# Minibinder replacements against a Catellatospora coxensis crystallin domain protein

The target is the Streptomyces killer toxin-like beta/gamma crystallin domain-containing protein from Catellatospora coxensis.

Target sequence: MGRRTSWYRSLRMTGVALAAAAVAATVVPAPAHATYVVHCETKASQIHATAGSWCFAGTGSIPVNIPQTSLVLAGDRNLLVEFSDGSSVKVNAWAIRSVCVQIFNSCVPRNTVRITRS

Starting binder: MLKLKDIYYYYDEENDEIVLVAQFTFKPDKKKPEVLIEIILYNDGKLPKFKITYLPPNPELGNYDKEIKKEALKFLLEVEDDFKKKVEELKKQ

The predicted pose of the binder on its target:
Amino acid sequence: MGRRTSWYRSLRMTGVALAAAAVAATVVPAPAHATYVVHCETKASQIHATAGSWCFAGTGSIPVNIPQTSLVLAGDRNLLVEFSDGSSVKVNAWAIRSVCVQIFNSCVPRNTVRITRS
Amino acid sequence: MLKLKDIYYYYDEENDEIVLVAQFTFKPDKKKPEVLIEIILYNDGKLPKFKITYLPPNPELGNYDKEIKKEALKFLLEVEDDFKKKVEELKKQ
């Protein structure tokens, strides 16, 4: 089975796109950009950890403290997830990714310290 | 009582697979508030796998784990053919 960029683009298009661009919006100052915690919904970025799941909306970077993160769903934006060990992962919009470190067939979760929605 | 709220298809970049993400409201009983449950269905070509997540976490729902897993399996059986068809449609694009 081969991966095709066309079906990946189709997946992005089938995600419910809020009119984030070209709606009659004036320039909004960057401080209003901040990524923030929301009630979970399908469009939100989701960070799944042992203690629970956190959901985010907006754009920009936010420091967090989410120990034992194992799974990330990007939601409607590209997501950069930074961990306490200095590593990071990039997850494209509408992509899901395990963020464990694989050690001997075990998924060892990482501590998330910052996320950036773009 | 699980009530389907929404379904999305995600791309699993690691395994190059399409994953179904379904959100439900769950009403444990008439006196308790509804909660959000998320079921993530993986299809690796042999056996469907699923993960159930409470959004937000709720330790009291542990008493309902068996019921929720039973309903999740029922949901999986109901959507399995449509899920496989959708995956094939998306791969052709």

All structures and binding outcomes here are computed predictions, not measurements.

## Y10M, Y11K, D16G and Q23N

Carrying Y10M, Y11K, D16G and Q23N, the modelled complex appears far less stable than the starting design. In that design, the binder's first strand rests Tyr10 against target Leu73, Trp94, Ala95 and Ile96, while Tyr11 pairs its backbone with Trp94 and Ile96. Binder Gln23 hydrogen-bonds to target Thr42, and Asp16 has no steady contact. The mutant cannot be placed reliably, so the responsible replacement is unknown.

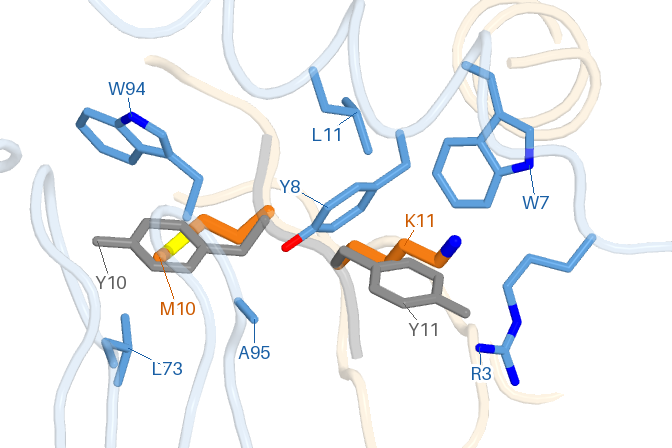
Y10M and Y11K overlaid on the earlier pose near target Leu73, Trp94 and Ala95, with old side chains gray, new ones orange and target residues blue. The close-ups each come from a single predicted structure, whose polar contacts are dashed; the text counts only contacts that most of the models share.

## Y11R and E14N

The Y11R, E14N mutant is predicted to engage the target more strongly than the running best. Binder Arg11 keeps the backbone pairing, which needs no particular side chain. In the following loop, Glu14 only grazes target Ser98, whereas the shorter, neutral Asn14 lies against Arg97 and Ser98 and hydrogen-bonds to the Ser98 backbone. Binder Glu13 also gains contact with target Val91. A better-seated loop may explain the gain, and both replacements carry forward.

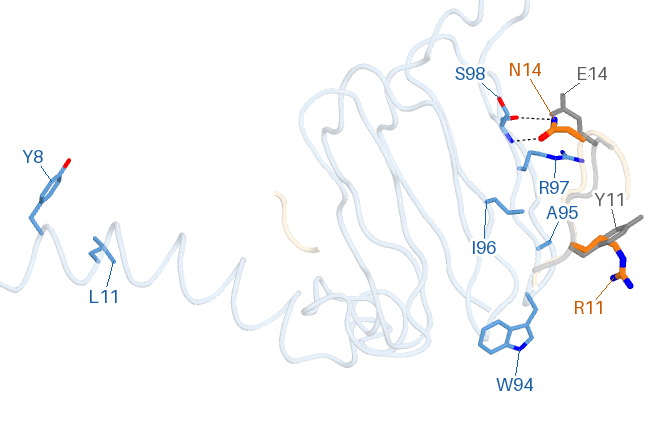
Y11R and E14N beside target Trp94, Ile96, Arg97 and Ser98.

## I7N and Q23I

I7N with Q23I leaves a stronger predicted binder. In the running best, Gln23 on the binder's second strand only brushes the target, while the branched, nonpolar Ile23 settles against the Cys40, Glu41 and Thr42 loop. Binder Asn7 lightly meets Thr42, where Ile7 has no steady contact. Binder Lys5 and Asp6 gain hydrogen bonds to that loop's backbone, which plausibly helps despite bringing Asp6 near the like-charged Glu41. Both replacements are kept.

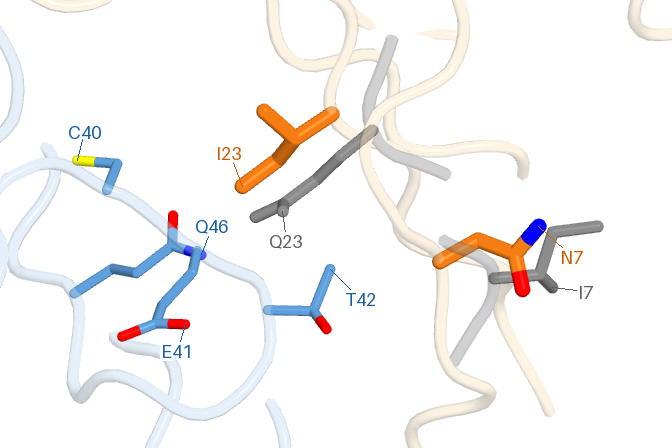
Q23I and I7N with target Cys40, Glu41, Thr42 and Gln46.

## Y8K and I40L

Modelling Y8K with I40L suggests essentially unchanged binding. Lys8, on the binder's first strand, retains the tyrosine's contact with target Trp94 and adds Thr42, so a ring seems unnecessary here. On the third strand, Leu40 only skims target Leu71 and Ile96, whereas Ile40 sits firmly against Ile96. Binder Lys5 and Leu36 lose their contacts with target Cys40. Gains and losses may cancel, and the running best stays.

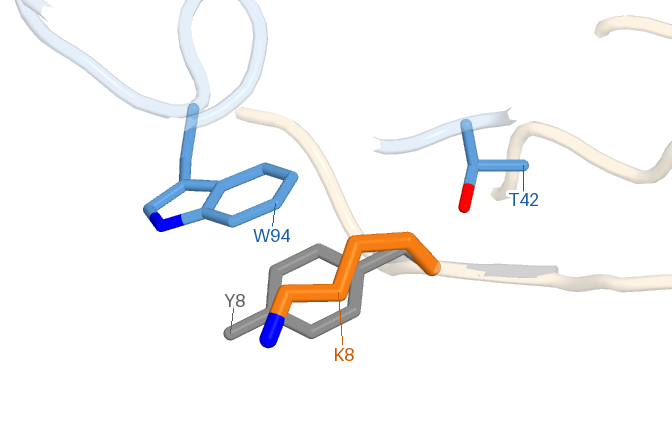
Y8K beside target Thr42 and Trp94.

## V21T and E38D

Applied together, V21T and E38D are predicted to be detrimental to binding. Glu38, on the binder's third strand, hydrogen-bonds to target Gln46 and His48, but Asp38, one carbon shorter, reaches only His48. Binder Thr21 keeps the valine's contact with target Leu73 while bringing a hydroxyl to a nonpolar neighbour. Either could be costly, and neither is kept.

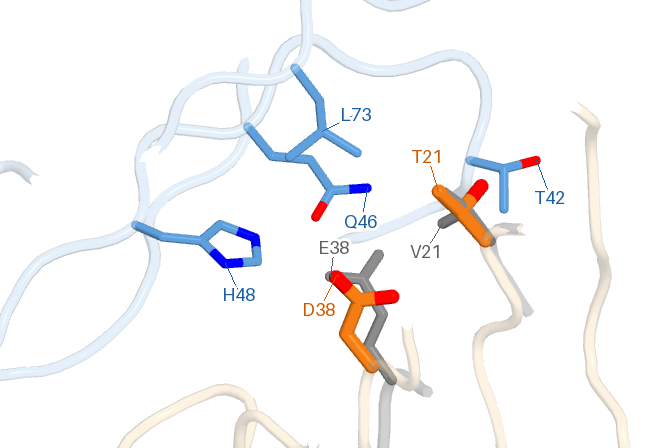
E38D and V21T with target Thr42, Gln46, His48 and Leu73.

## Y10F, E38Q, K51R and P57L

With Y10F, E38Q, K51R and P57L, the modelled complex appears more stable than the running best. Binder Phe10 gives up the tyrosine's hydrogen bonds to the backbone of target Thr42 and Gly75 but fills the same largely nonpolar patch. Binder Gln38 still bonds to Gln46 and His48, suggesting that reach matters more than charge.

On the binder's fourth strand, Arg51 trades the lysine's hydrogen bond to target His48 for contact with Leu71. Leu57 sits more loosely than the proline against target Ala51 and Gly52. The contacts do not single out a cause, and all four replacements carry forward.

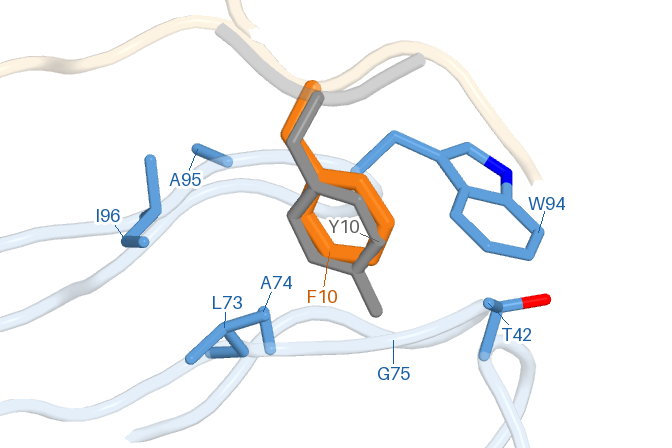
Y10F among target Thr42, Leu73, Gly75, Trp94, Ala95 and Ile96.

## R11L and Q38D

The R11L, Q38D mutant is expected to engage the target less strongly than the running best. Binder Leu11 preserves the backbone pairing with target Trp94 and Ile96. Asp38 again holds target His48 but loses Gln46, making its shortness the likelier problem, though it is never tested alone. The running best stays.

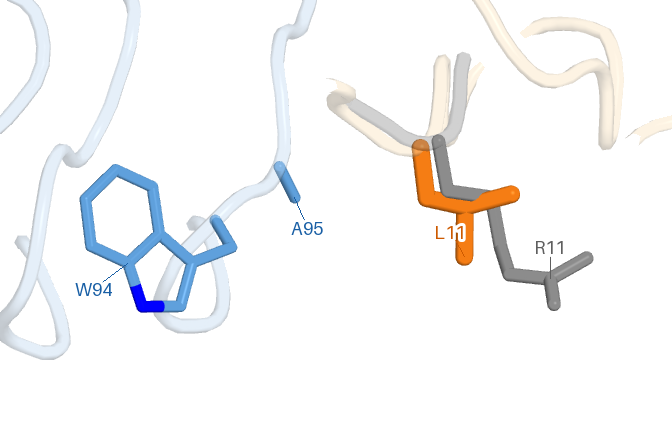
R11L near target Trp94 and Ala95, with the old binder overlaid on the new pose.

## D6K, F10L, V21I and I23T

D6K, F10L, V21I and I23T leave a much weaker predicted binder, with no dependable placement on the target. Lys6 might be expected to suit target Glu41, but it removes the aspartate that hydrogen-bonds to Thr42. The other replacements reshape the binder's nonpolar surface facing Thr42, Leu73 and Trp94. Their effects cannot be separated, and none is kept.

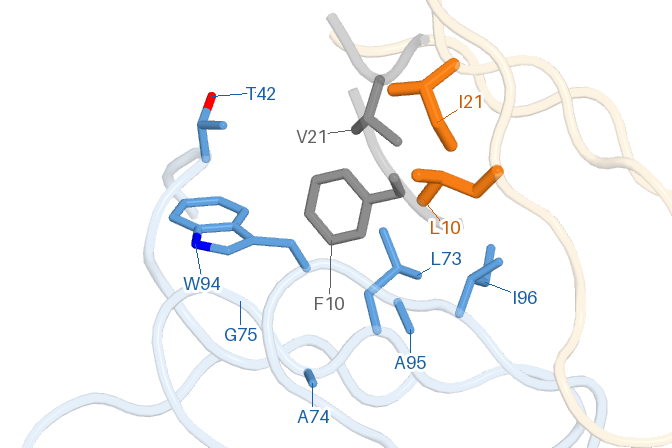
F10L and V21I with target Thr42, Leu73, Trp94 and Ile96.

## D6E, F10H, E13Q and N14K

Modelling D6E, F10H, E13Q and N14K suggests far poorer binding, and the mutant's position is uncertain. Histidine brings a polar ring to the patch occupied by binder Phe10, and Lys14 would put a positive charge near target Arg97. The milder changes affect binder Asp6 and Glu13, which hydrogen-bond to target Thr42 and Asn92, respectively. Any of these could contribute, and the running best stays.

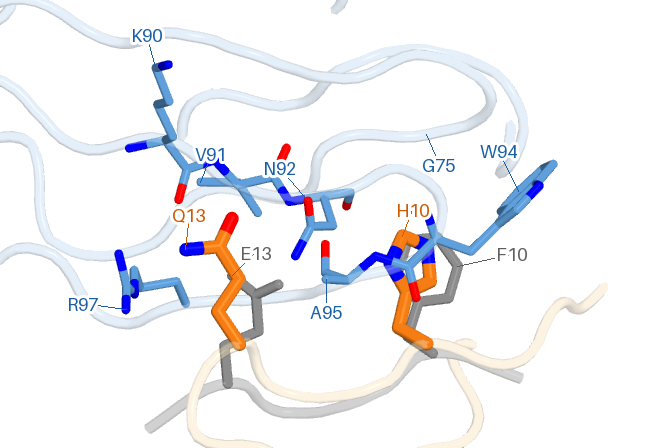
E13Q and F10H overlaid on the earlier pose near target Val91, Asn92, Trp94 and Ala95.

## M1G, Y8A, F10M and L41F

Applied to this binder, M1G, Y8A, F10M and L41F are predicted to benefit binding. Despite its small size, Ala8 still contacts target Thr42 and Trp94. The flexible Met10 keeps the phenylalanine's contacts with Thr42, Leu73, Trp94 and Ile96, though not Gly75 or Ala95. Binder positions 1 and 41 make no steady contact before or after, and Arg51 gains a hydrogen bond to target Ser70.

Slimmer side chains may let the first strand seat better, but no replacement is isolated. All four carry forward. Met10 is evidently tolerated here, so it is unlikely to explain the first mutant's result by itself.

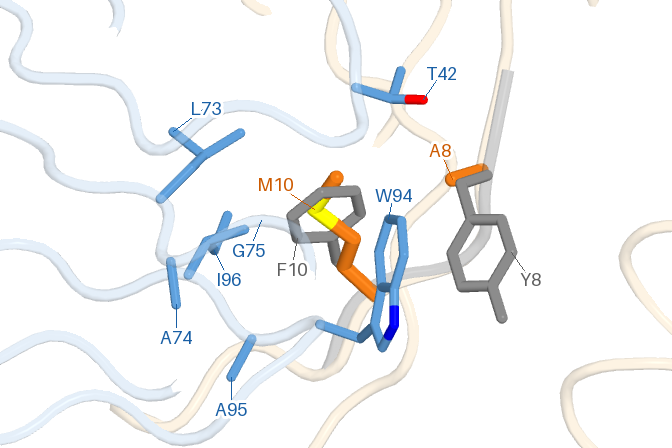
F10M and Y8A with target Thr42, Leu73, Trp94 and Ile96.

## D6A and R11Y

Carrying D6A and R11Y, the modelled complex appears less stable than the running best. Binder Ala6 removes the like-charge approach to target Glu41, but also the hydrogen bonds to Thr42. Tyr11 keeps the backbone pairing and adds contact with target Ala95. Elsewhere, hydrogen bonds from binder Glu13 to Asn92 and from Gln38 to His48 disappear. These combined polar losses may explain the decline, and neither replacement is kept.

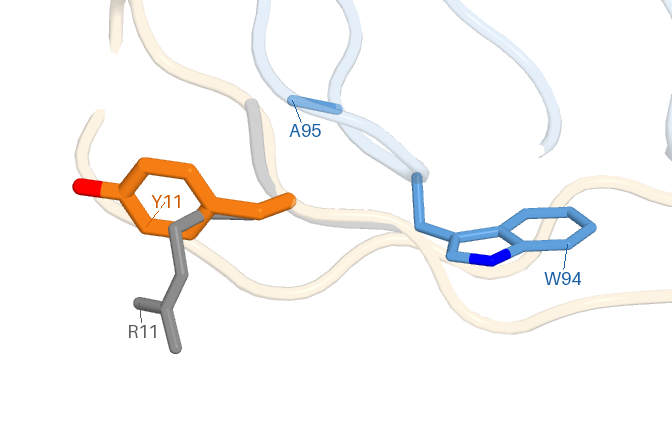
R11Y beside target Trp94 and Ala95.

## D6L, N7H, E13M and L55F

The D6L, N7H, E13M, L55F mutant is predicted to engage the target about as strongly as the running best. Binder Leu6 gives up hydrogen bonding to Thr42 and leans on target Glu41, while His7, like Asn7, only grazes Thr42. Met13 loses the hydrogen bonds to target Asn92 but keeps backbone pairing with Ile96 and reaches Arg97. Phe55 extends the leucine's contact with target Cys40 to His48 and Ser53. Added packing may offset the lost hydrogen bonds, and the running best stays.

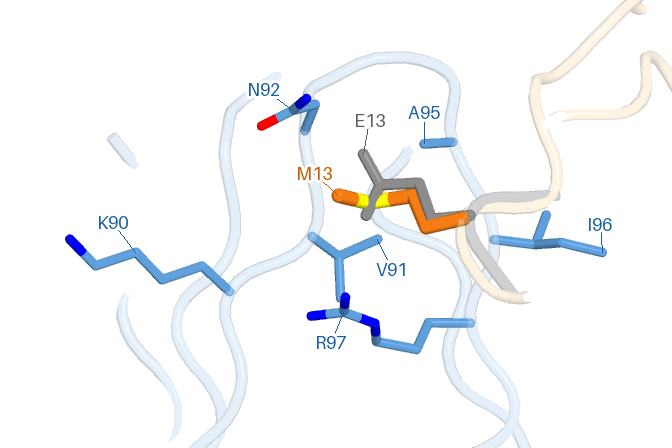
E13M with target Val91, Asn92, Ala95, Ile96 and Arg97.

## Y9R and R51P

Y9R with R51P leaves a far weaker predicted binder. Position 9 only brushes target Trp94 as either residue. Binder Pro51, however, loses the arginine's hydrogen bond to target Ser70 and its contact with Leu71. Proline also lacks a backbone NH and may disturb the fourth strand, making it the likelier cause. Neither replacement is kept.

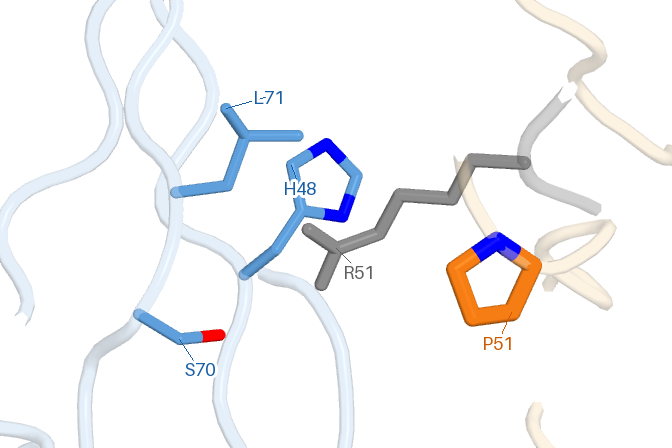
R51P near target His48, Ser70 and Leu71.

## V19L and V21H

Modelling V19L with V21H suggests poorer binding. Both enlarge valines on the binder's second strand. Leu19 has a looser hold on target Ile96, and His21 reaches Thr42 as well as Leu73. The binder shifts, so that Met10 loses target Thr42 and Ile96 and Gln38 loses its bond to His48. Crowding is a plausible reason, and the valines stay.

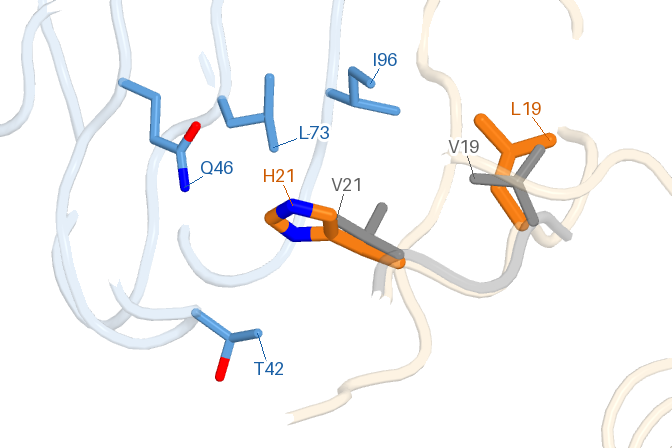
V21H and V19L near target Thr42, Leu73 and Ile96, with the old binder overlaid on the new pose.

## F26Y and K69I

F26Y and K69I together are predicted to be detrimental to binding. Neither position, on the binder's second strand and its helix respectively, contacts the target steadily before or after. Binder Arg51 loses its hydrogen bond to target Ser70, but direct contacts do not explain why. The running best stays.

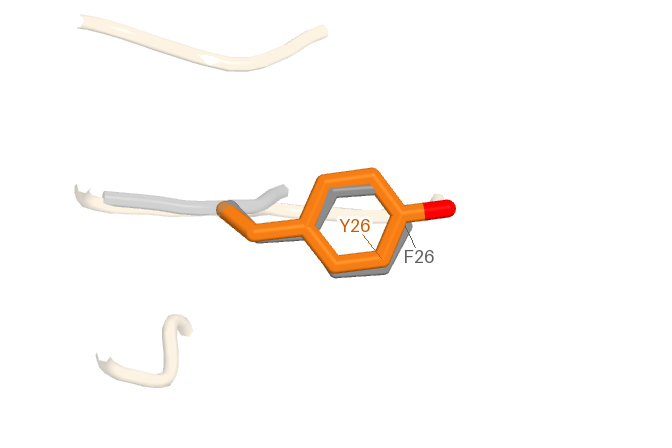
F26Y, with no target residue close enough to be drawn.

## M10A, R11Q, D12S and R51K

With M10A, R11Q, D12S and R51K, the modelled complex appears less stable than the running best. Binder Ala10 meets only target Ala95, probably leaving the methionine's patch underfilled. Gln11 keeps the backbone pairing, but Ser12 has less contact with target Ile96 than Asp12 does. Lys51 retains target Leu71 and loses Ser70. None of the replacements is kept.

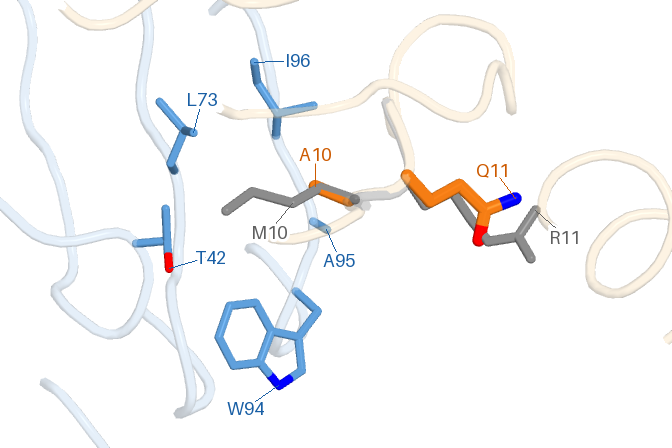
M10A and R11Q with target Thr42, Leu73, Trp94, Ala95 and Ile96.

## Overall best design

The overall best carries M1G, I7N, Y8A, Y10M, Y11R, E14N, Q23I, E38Q, L41F, K51R and P57L. It is predicted to bind far better than the starting design, with a confidently modelled interface.

Final binder: GLKLKDNAYMRDENNDEIVLVAIFTFKPDKKKPEVLIQIIFYNDGKLPKFRITYLPLNPELGNYDKEIKKEALKFLLEVEDDFKKKVEELKKQ

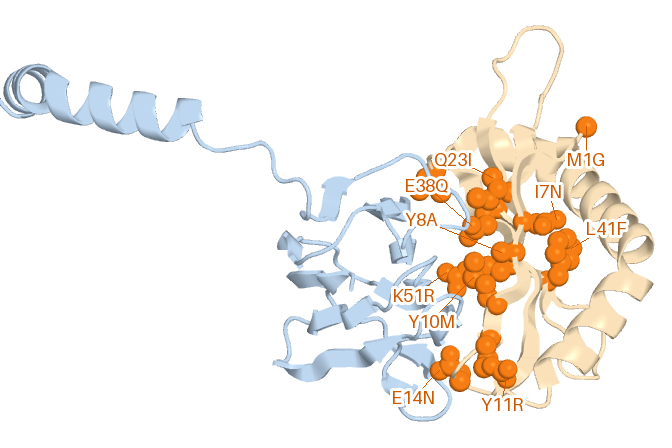
The whole final complex, with the target pale blue, the binder pale orange and side chains that differ from the start as orange spheres.

## What the predictions favor

The predictions favor a binder whose backbone, at positions 11 and 13, pairs with the target around Trp94 and Ile96. Arg11 appears in the best designs, although other side chains preserve the pairing. Beside it, position 10 suits methionine or phenylalanine against target Thr42, Leu73, Trp94 and Ile96, while position 8 can be as small as alanine. Binder Val19, Val21 and Ile23 supply compact nonpolar contact with target Ile96, Leu73 and the Thr42 loop.

Around this centre, the favored binder residues are Asn14 at target Ser98, Gln38 spanning Gln46 and His48, and Arg51 at Ser70 and Leu71. Binder Asp6 and Glu13 add hydrogen bonds that seem dispensable when packing grows elsewhere.

The models argue against alanine or histidine at binder position 10, enlarged side chains at 19 and 21, a short aspartate at 38 and proline at 51. Every mutant combines several replacements, so these preferences remain inferences.